Mutating a minibinder against a UspA domain-containing protein

The target was a UspA domain-containing protein from Burkholderiales.

Target sequence: MYKVLIAIDGSEHANRAIEAVARLPREPGDLEVVLVNVSNPVYYGDIPAPALQQVDEARRLQQERVLEDAAQLLRANGLTLGARHGTSGPVAAEIVELARETGAHLIAMGTRGMGAVGSLFLGSVALNVVHQSPVPVLLVK

Starting binder sequence: EIEFDFNEFKDGMVLFVDEDGDVQVSFGSEKGNTLSVNIKLEDLSIEVIEELQKEFEKKIEEIEKEQQ

Structure prediction before any mutation:
């Protein structure tokens, strides 16, 4: 079983990552997907504890919506969902750690990707994943 | 936004898929040697990804022997 960890954030480029993984030539049942969304909350100033709890709950609910939307797209494209994870923390590090913990063979993620010959412009998360990943990284435009 | 240079990539494998289904596969060693090939997404099976990784590792080893 080949395992692909797909990092998603609710964007169109994350959706294209799912669609590209679905297009990889394979035998039926050869591939399963682990979905991950990592939120990295940033808090400014002193926030009273009750307000912070409400902000955290709203964040988790949005994360669940992003994961469910991605799961629906994954299934619509004929992919097998093995697991899904909503976590919080430093985004690239959490993605890489989860890939390690789940035994993923490939990390896939979307990118806006604007390239010249021999180079590519990436967001900081994608760049950090490429630099930290113990497995191949598939970047999808 | 940060520039990623495929010719300066070290110790890993990156596959970049564009809108047309063209894939640039790049492999870099810790010593700074890089190898790349272009392939169509329709030809990029799970087995091909694994074979490319093995072939790149083997070729890099040969290159680094010649550099000693």
């Amino acid at each position: 079983m080949y395992k692909v960890l797909i990092a998603i954030d609710g964007s169109e480029h994350a959706n294209r990552a799912i669609e590209a993984v679905a297009r990889l030539p394979r035998e039926p049942g050869d591939l399963e997907v682990v979905l991950v969304n990592v939120s990295n909350p940033v808090y400014y100033g002193d926030i009273p504890a009750p307000a912070l709890q409400q902000v955290d709950e709203a964040r988790r609910l949005q994360q669940e919506r992003v994961l469910e939307d991605a799961a629906q797209l994954l299934r619509a494209n004929g992919l097998t969902l093995g697991a899904r994870h909503g976590t919080s923390g430093p985004v690239a590090a959490e993605i890489v750690e989860l890939a390690r913990e789940t035994g993923a063979h490939l990390i896939a993620m979307g990118t806006r990707g604007m390239g010249a010959v021999g180079s590519l412009f990436l967001g900081s998360v994608a760049l950090n994943v490429v630099h930290q990943s113990p497995v191949p990284v598939l970047l999808v435009k | 936004e940060i520039e990623f240079d495929f010719n300066e990539f070290k110790d890993g494998m990156v596959l970049f898929v564009d809108e047309d289904g063209d894939v640039q596969v790049s492999f870099g060693s810790e010593k700074g040697n890089t190898l790349s090939v272009n392939i169509k997404l329709e030809d990029l099976s799970i087995e091909v990804i694994e074979e490319l990784q093995k072939e790149f590792e083997k070729k890099i080893e040969e290159i680094e022997k010649e550099q000693q």

All structures and binding changes here were predicted by computer, not measured in the lab.

1. The first variant changed the binder's F to L at position 4 and E to Q at position 19. F4, in the first strand, lay against target L122, L127 and V130, while loop residue E19 touched target K141. With these mutations, the complex was predicted to form far less readily. The binder docked differently, with L4 on target L24 and Q19 by target P134, and neither mutation could be blamed alone.

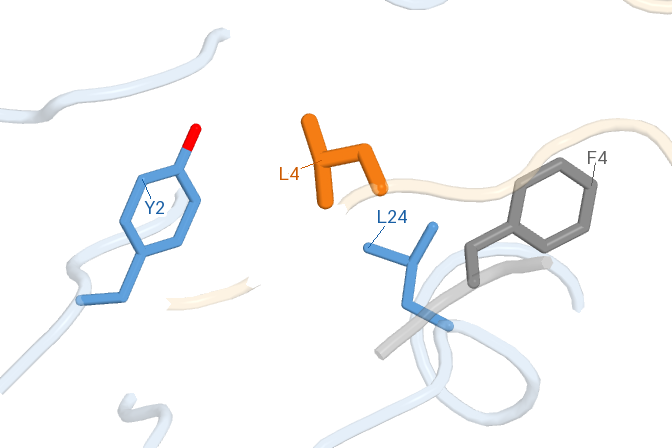
F to L at position 4, with the old side chain in gray, the new one in orange, and target Y2 and L24 in blue. Each close-up shows one of several predicted models, with close polar atoms joined by dashes; the text goes by what most predictions agree on, which may be fewer bonds.

2. The starting design, still the current lead, received F to T at position 6 and D to E at position 18. Loop residue F6 rested on target L120, and D18, in the second strand, grazed target K141. Once mutated, the binder was predicted to bind about as before, and the variant was set aside. T6 made no lasting contact, while E18 touched target M114 and formed a salt bridge with target K141, so loss and gain may have cancelled.

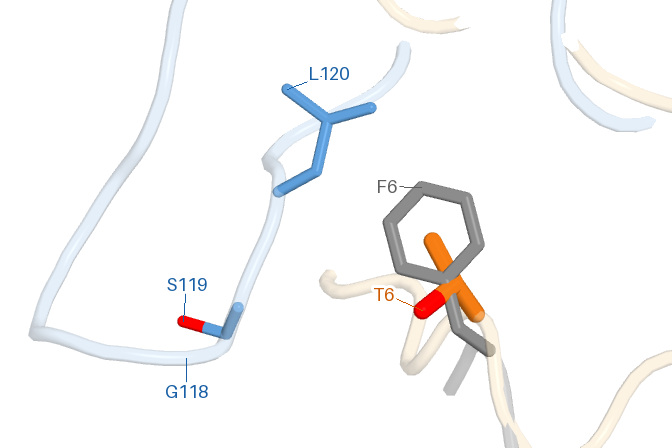
F to T at position 6, with target G118, S119 and L120.

3. The second strand took V to M at position 14 and F to L at position 16. V14 had touched target V130 and L139, and F16 had met target T111, L120, L139 and K141. Predicted binding went down sharply. In an altered pose, M14 met target L138 and L16 made only glancing contacts, suggesting that hydrophobicity could not replace the original shapes.

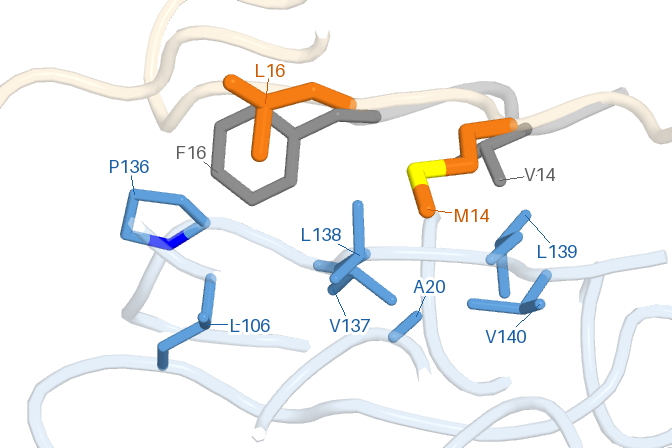
V to M at position 14 and F to L at position 16, with target L106 and P136 to V140.

4. Next came F to K at position 9, in a loop, and Q to E at position 53, in the helix. F9 had leaned on target V130, and Q53 had brushed target P136. Introducing both gave a large decline in predicted binding. The binder shifted, leaving K9 without a steady partner and pairing E53 with target K141. One salt bridge apparently could not replace the original arrangement.

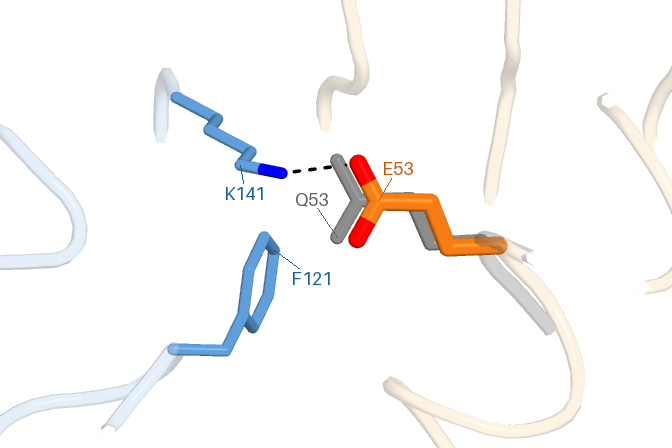
Q to E at position 53, with target F121 and K141.

5. The first strand took I to T at position 2 and F to S at position 4. The old residues formed backbone hydrogen bonds with target L122 and L120, respectively, and both touched target L127. The binder ended up with predicted binding much like that of the current lead, which was retained. Neither new residue held a steady contact, so the contacts did not explain this tolerance.

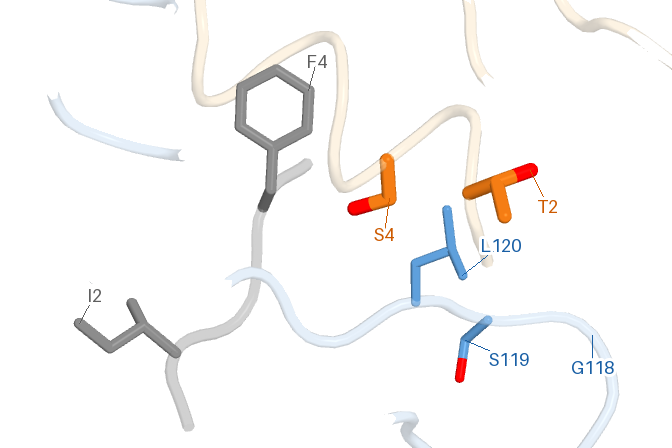
I to T at position 2 and F to S at position 4, with target G118, S119 and L120.

6. This variant combined F to S at position 16 with L to I at position 44. F16 had nestled among target T111, L120, L139 and K141, and loop residue L44 had touched target L24. Checked computationally, it looked like a major downgrade. No reliable pose emerged. Replacing a ring with a small polar group plausibly removed important packing, though I44 may have contributed.

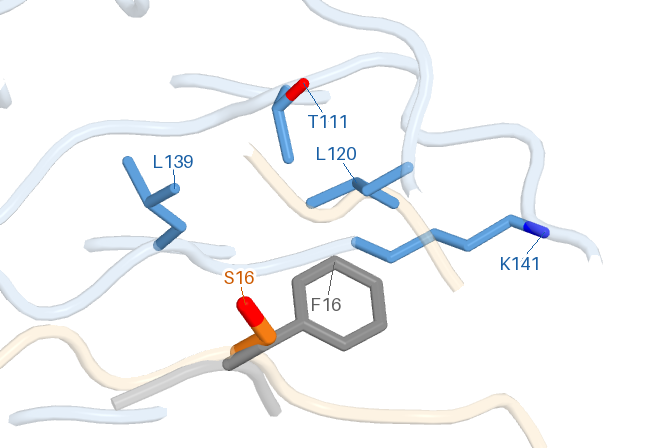
F to S at position 16, overlaid on the earlier pose with target T111, L120, L139 and K141.

7. M to W at position 13 accompanied L to G at position 44. M13, in the second strand, touched target P136 and bonded to the backbone of target V137, while L44 met target L24. The mutated complex was predicted to form much less readily. In a new pose, W13 paired with target L139 and G44 with target L122. The bulky indole, the lost leucine or both may have upset the original fit.

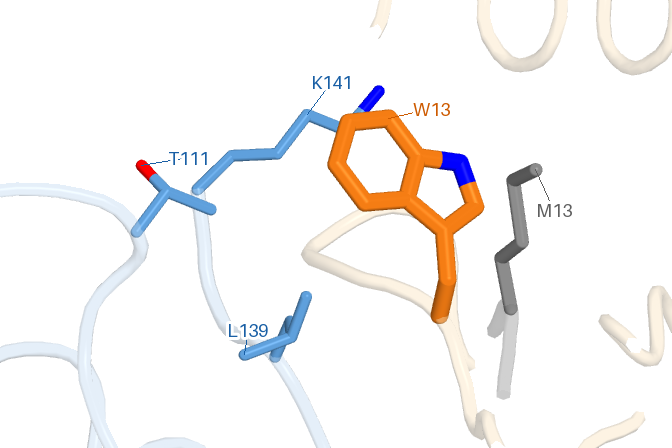
M to W at position 13, with target T111, L139 and K141.

8. Two loop mutations followed, F to M at position 6 and E to Q at position 42. F6 had rested on target L120, and E42 had skimmed target P25. With both in place, the binder was predicted to bind more tightly, and it became the current lead. M6 kept the contact with target L120 and added a backbone hydrogen bond to target G118, although binder F9 left target V130. Q42 remained peripheral. Flexible methionine may have let the backbone settle closer, but its effect was not isolated.

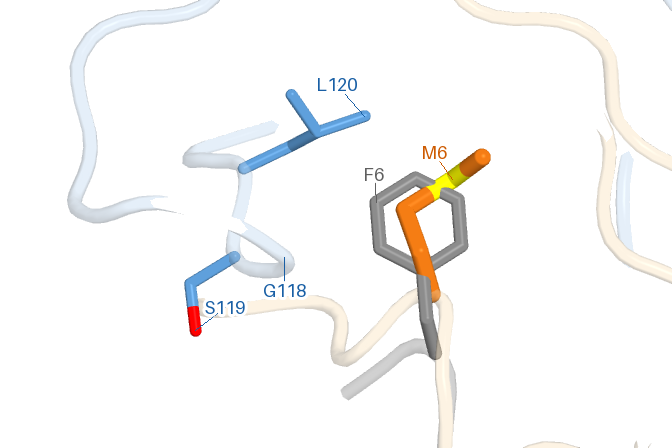
F to M at position 6, with target G118, S119 and L120.

9. The new lead received E to I at position 8 and M to G at position 13. Loop residue E8 had no steady partner, whereas M13 covered target P136. Predicted binding fell steeply. I8 reached target V130 and G13 kept its backbone bond, but the methionine's packing vanished and binder I2 lost target L122 and L127. Glycine, a poor strand former, may have loosened the interface.

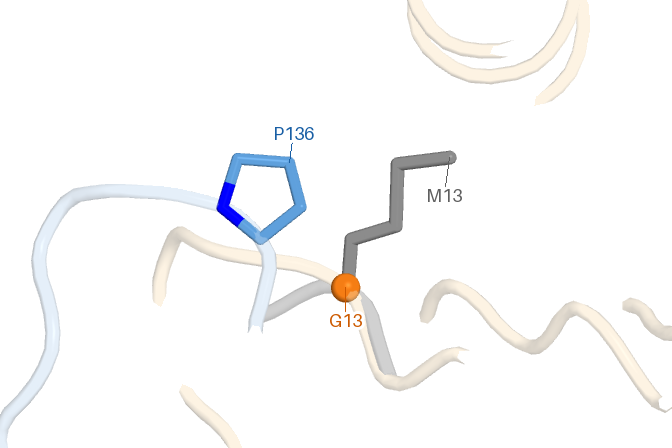
M to G at position 13, with target P136.

10. D to N at position 5 was paired with F to Y at position 16. D5, in the first strand, grazed target G118, and F16 now touched target T111, G113, L120, L139 and K141. The pair brought an improvement in predicted binding and was carried forward in the current lead. N5 still only grazed its neighbor. Y16 kept the ring's contacts, added packing against target M114 and hydrogen-bonded to that residue's backbone, making its hydroxyl the likelier, though unproven, cause.

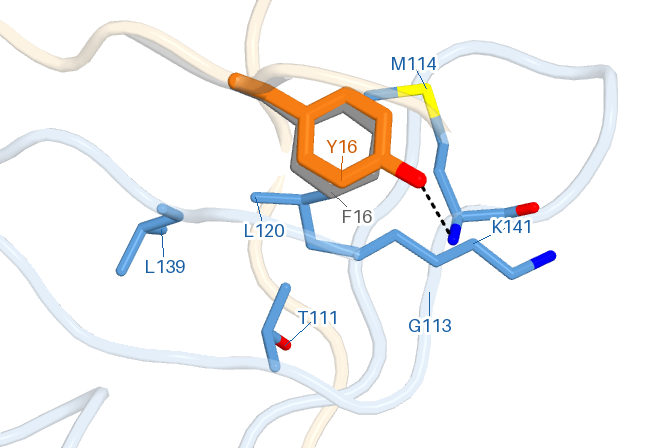
F to Y at position 16, with target T111, G113, M114, L120, L139 and K141.

11. The next mutations were Q to R at position 24 and L to E at position 41. Q24, in the third strand, made no stable contact, while loop residue L41 lay against target A20 and R23. The swap left a far weaker predicted binder. R24 remained unengaged, and E41 hydrogen-bonded to target H131 in a different pose. A carboxylate probably suited the leucine's site poorly, despite the nearby target arginine.

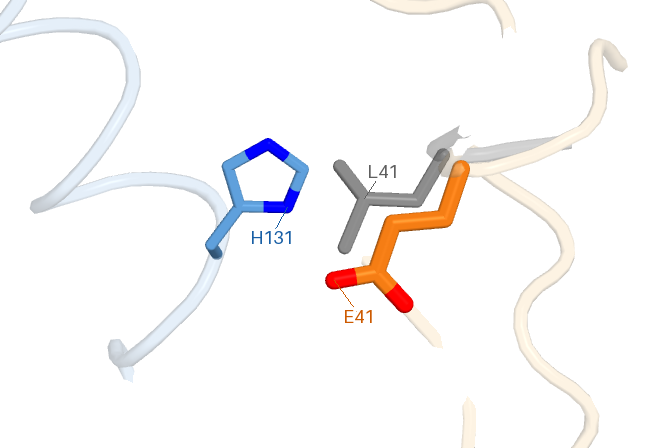
L to E at position 41, with target H131.

12. Q to I at position 42 came with E to R at position 50. Q42 had skimmed target P25, and helix residue E50 had leaned on target Y2. In the prediction this looked like a wash, and the current lead stood. Both contacts persisted, suggesting that position 50 met the tyrosine through its carbon chain, whatever its charge.

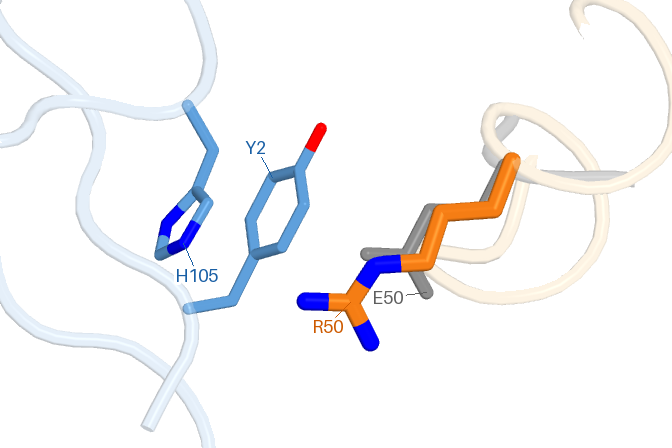
E to R at position 50, with target Y2 and H105.

13. This variant carried E to T at position 1 and I to L at position 46. Terminal E1 formed a salt bridge with target R112, and helix residue I46 touched target Y2 and L31. The complex was predicted to form about as readily, and neither mutation was kept. The salt bridge disappeared, L46 met target Y2 and L106, and binder I49 and E50 gained contacts that perhaps compensated.

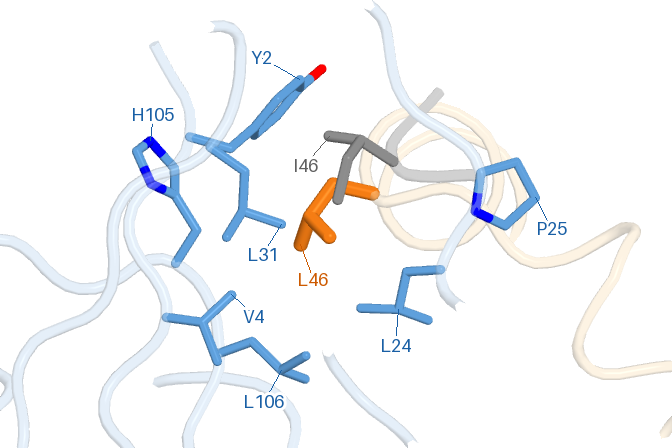
I to L at position 46, with target residues including Y2, L31 and L106.

14. F to A at position 4 was combined with L to M at position 15. F4 covered target L120, L122, L127 and V130, while L15 touched target L138 and paired with the backbone of target V137 and L139. Once mutated, the binder was predicted to bind more loosely. M15 preserved the leucine's contacts, but A4 kept only its backbone bond, and binder M6 lost its bond to target G118. Lost ring packing may have mattered, but serine had been tolerated in variant 5, so M15 or the changed background could also have been responsible.

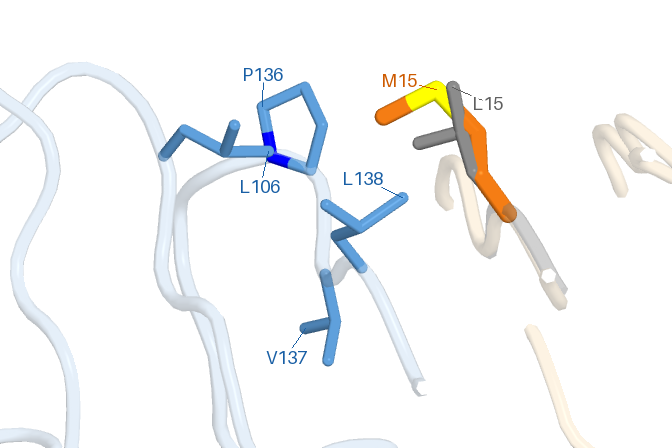
L to M at position 15, with target L106, P136, V137 and L138.

15. L to E at position 41 was tried with I to L at position 46. L41 had touched target A20 and R23, and I46 target Y2 and L31. Predicted binding went far down. The pose changed, with E41 again at target H131 and L46 brushing target G123 and L127. Since L46 had been tolerated in variant 13, glutamate was the probable cause.

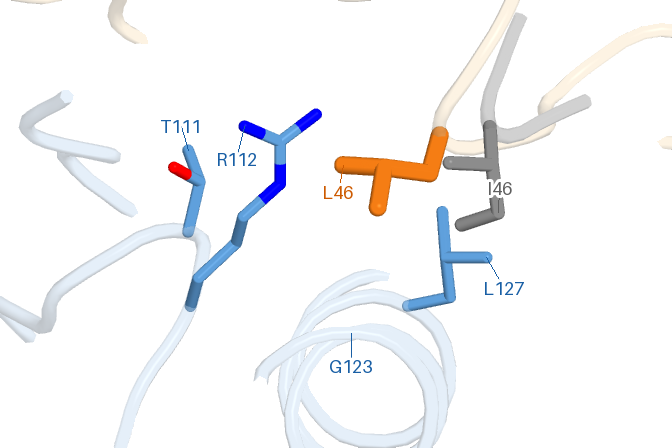
I to L at position 46, with target T111, R112, G123 and L127.

16. F to Y at position 4 accompanied Y to M at position 16. F4 had covered the hydrophobic patch around target L127, and Y16 had filled the site between target M114 and L139. Computationally, this looked like a downgrade. Y4 touched only target L122, M16 touched only target L120, and binder E19 lost a salt bridge to target K141. Thinner packing at either position could have explained the decline.

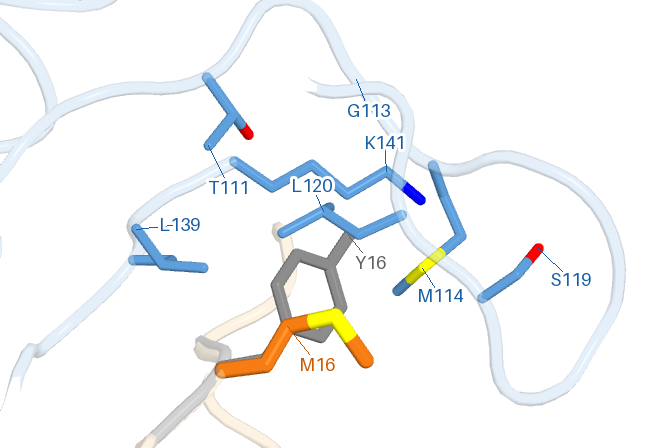
Y to M at position 16, with target residues including T111, M114, L120, L139 and K141.

The best design overall was variant 10, which carried D to N at position 5, F to M at position 6, F to Y at position 16 and E to Q at position 42. Its interface was modelled with confidence, and its predicted binding surpassed that of the starting design.

Final binder sequence: EIEFNMNEFKDGMVLYVDEDGDVQVSFGSEKGNTLSVNIKLQDLSIEVIEELQKEFEKKIEEIEKEQQ

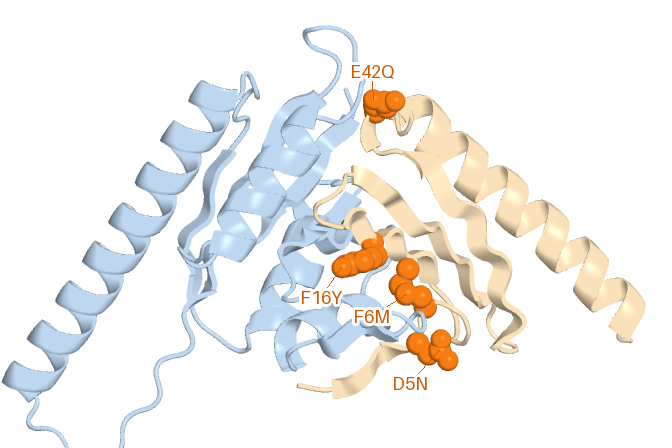
The final complex, with the target in pale blue, the binder in pale orange and side chains that differ from the start as orange spheres.

The predictions favored a binder whose residues 13 to 17 paired with the target strand from V137 to K141. They preferred methionine at position 13, aliphatic side chains at 14, 15 and 17, and an aromatic ring at 16, apparently best as a tyrosine reaching the backbone of target M114. Binder positions 2, 4 and 6 added backbone bonds and hydrophobic packing along target G118 to L122, with methionine at 6 in the best design, although this segment was sometimes forgiving. Hydrophobic residues at 41, 44 and 46 covered the patch around target A20, L24 and Y2, while positions 42 and 50 accepted quite different side chains. The predictions argued most clearly against glutamate at 41 and, with less certainty because the mutations came in pairs, against losing the ring at 16 or placing glycine or tryptophan at 13.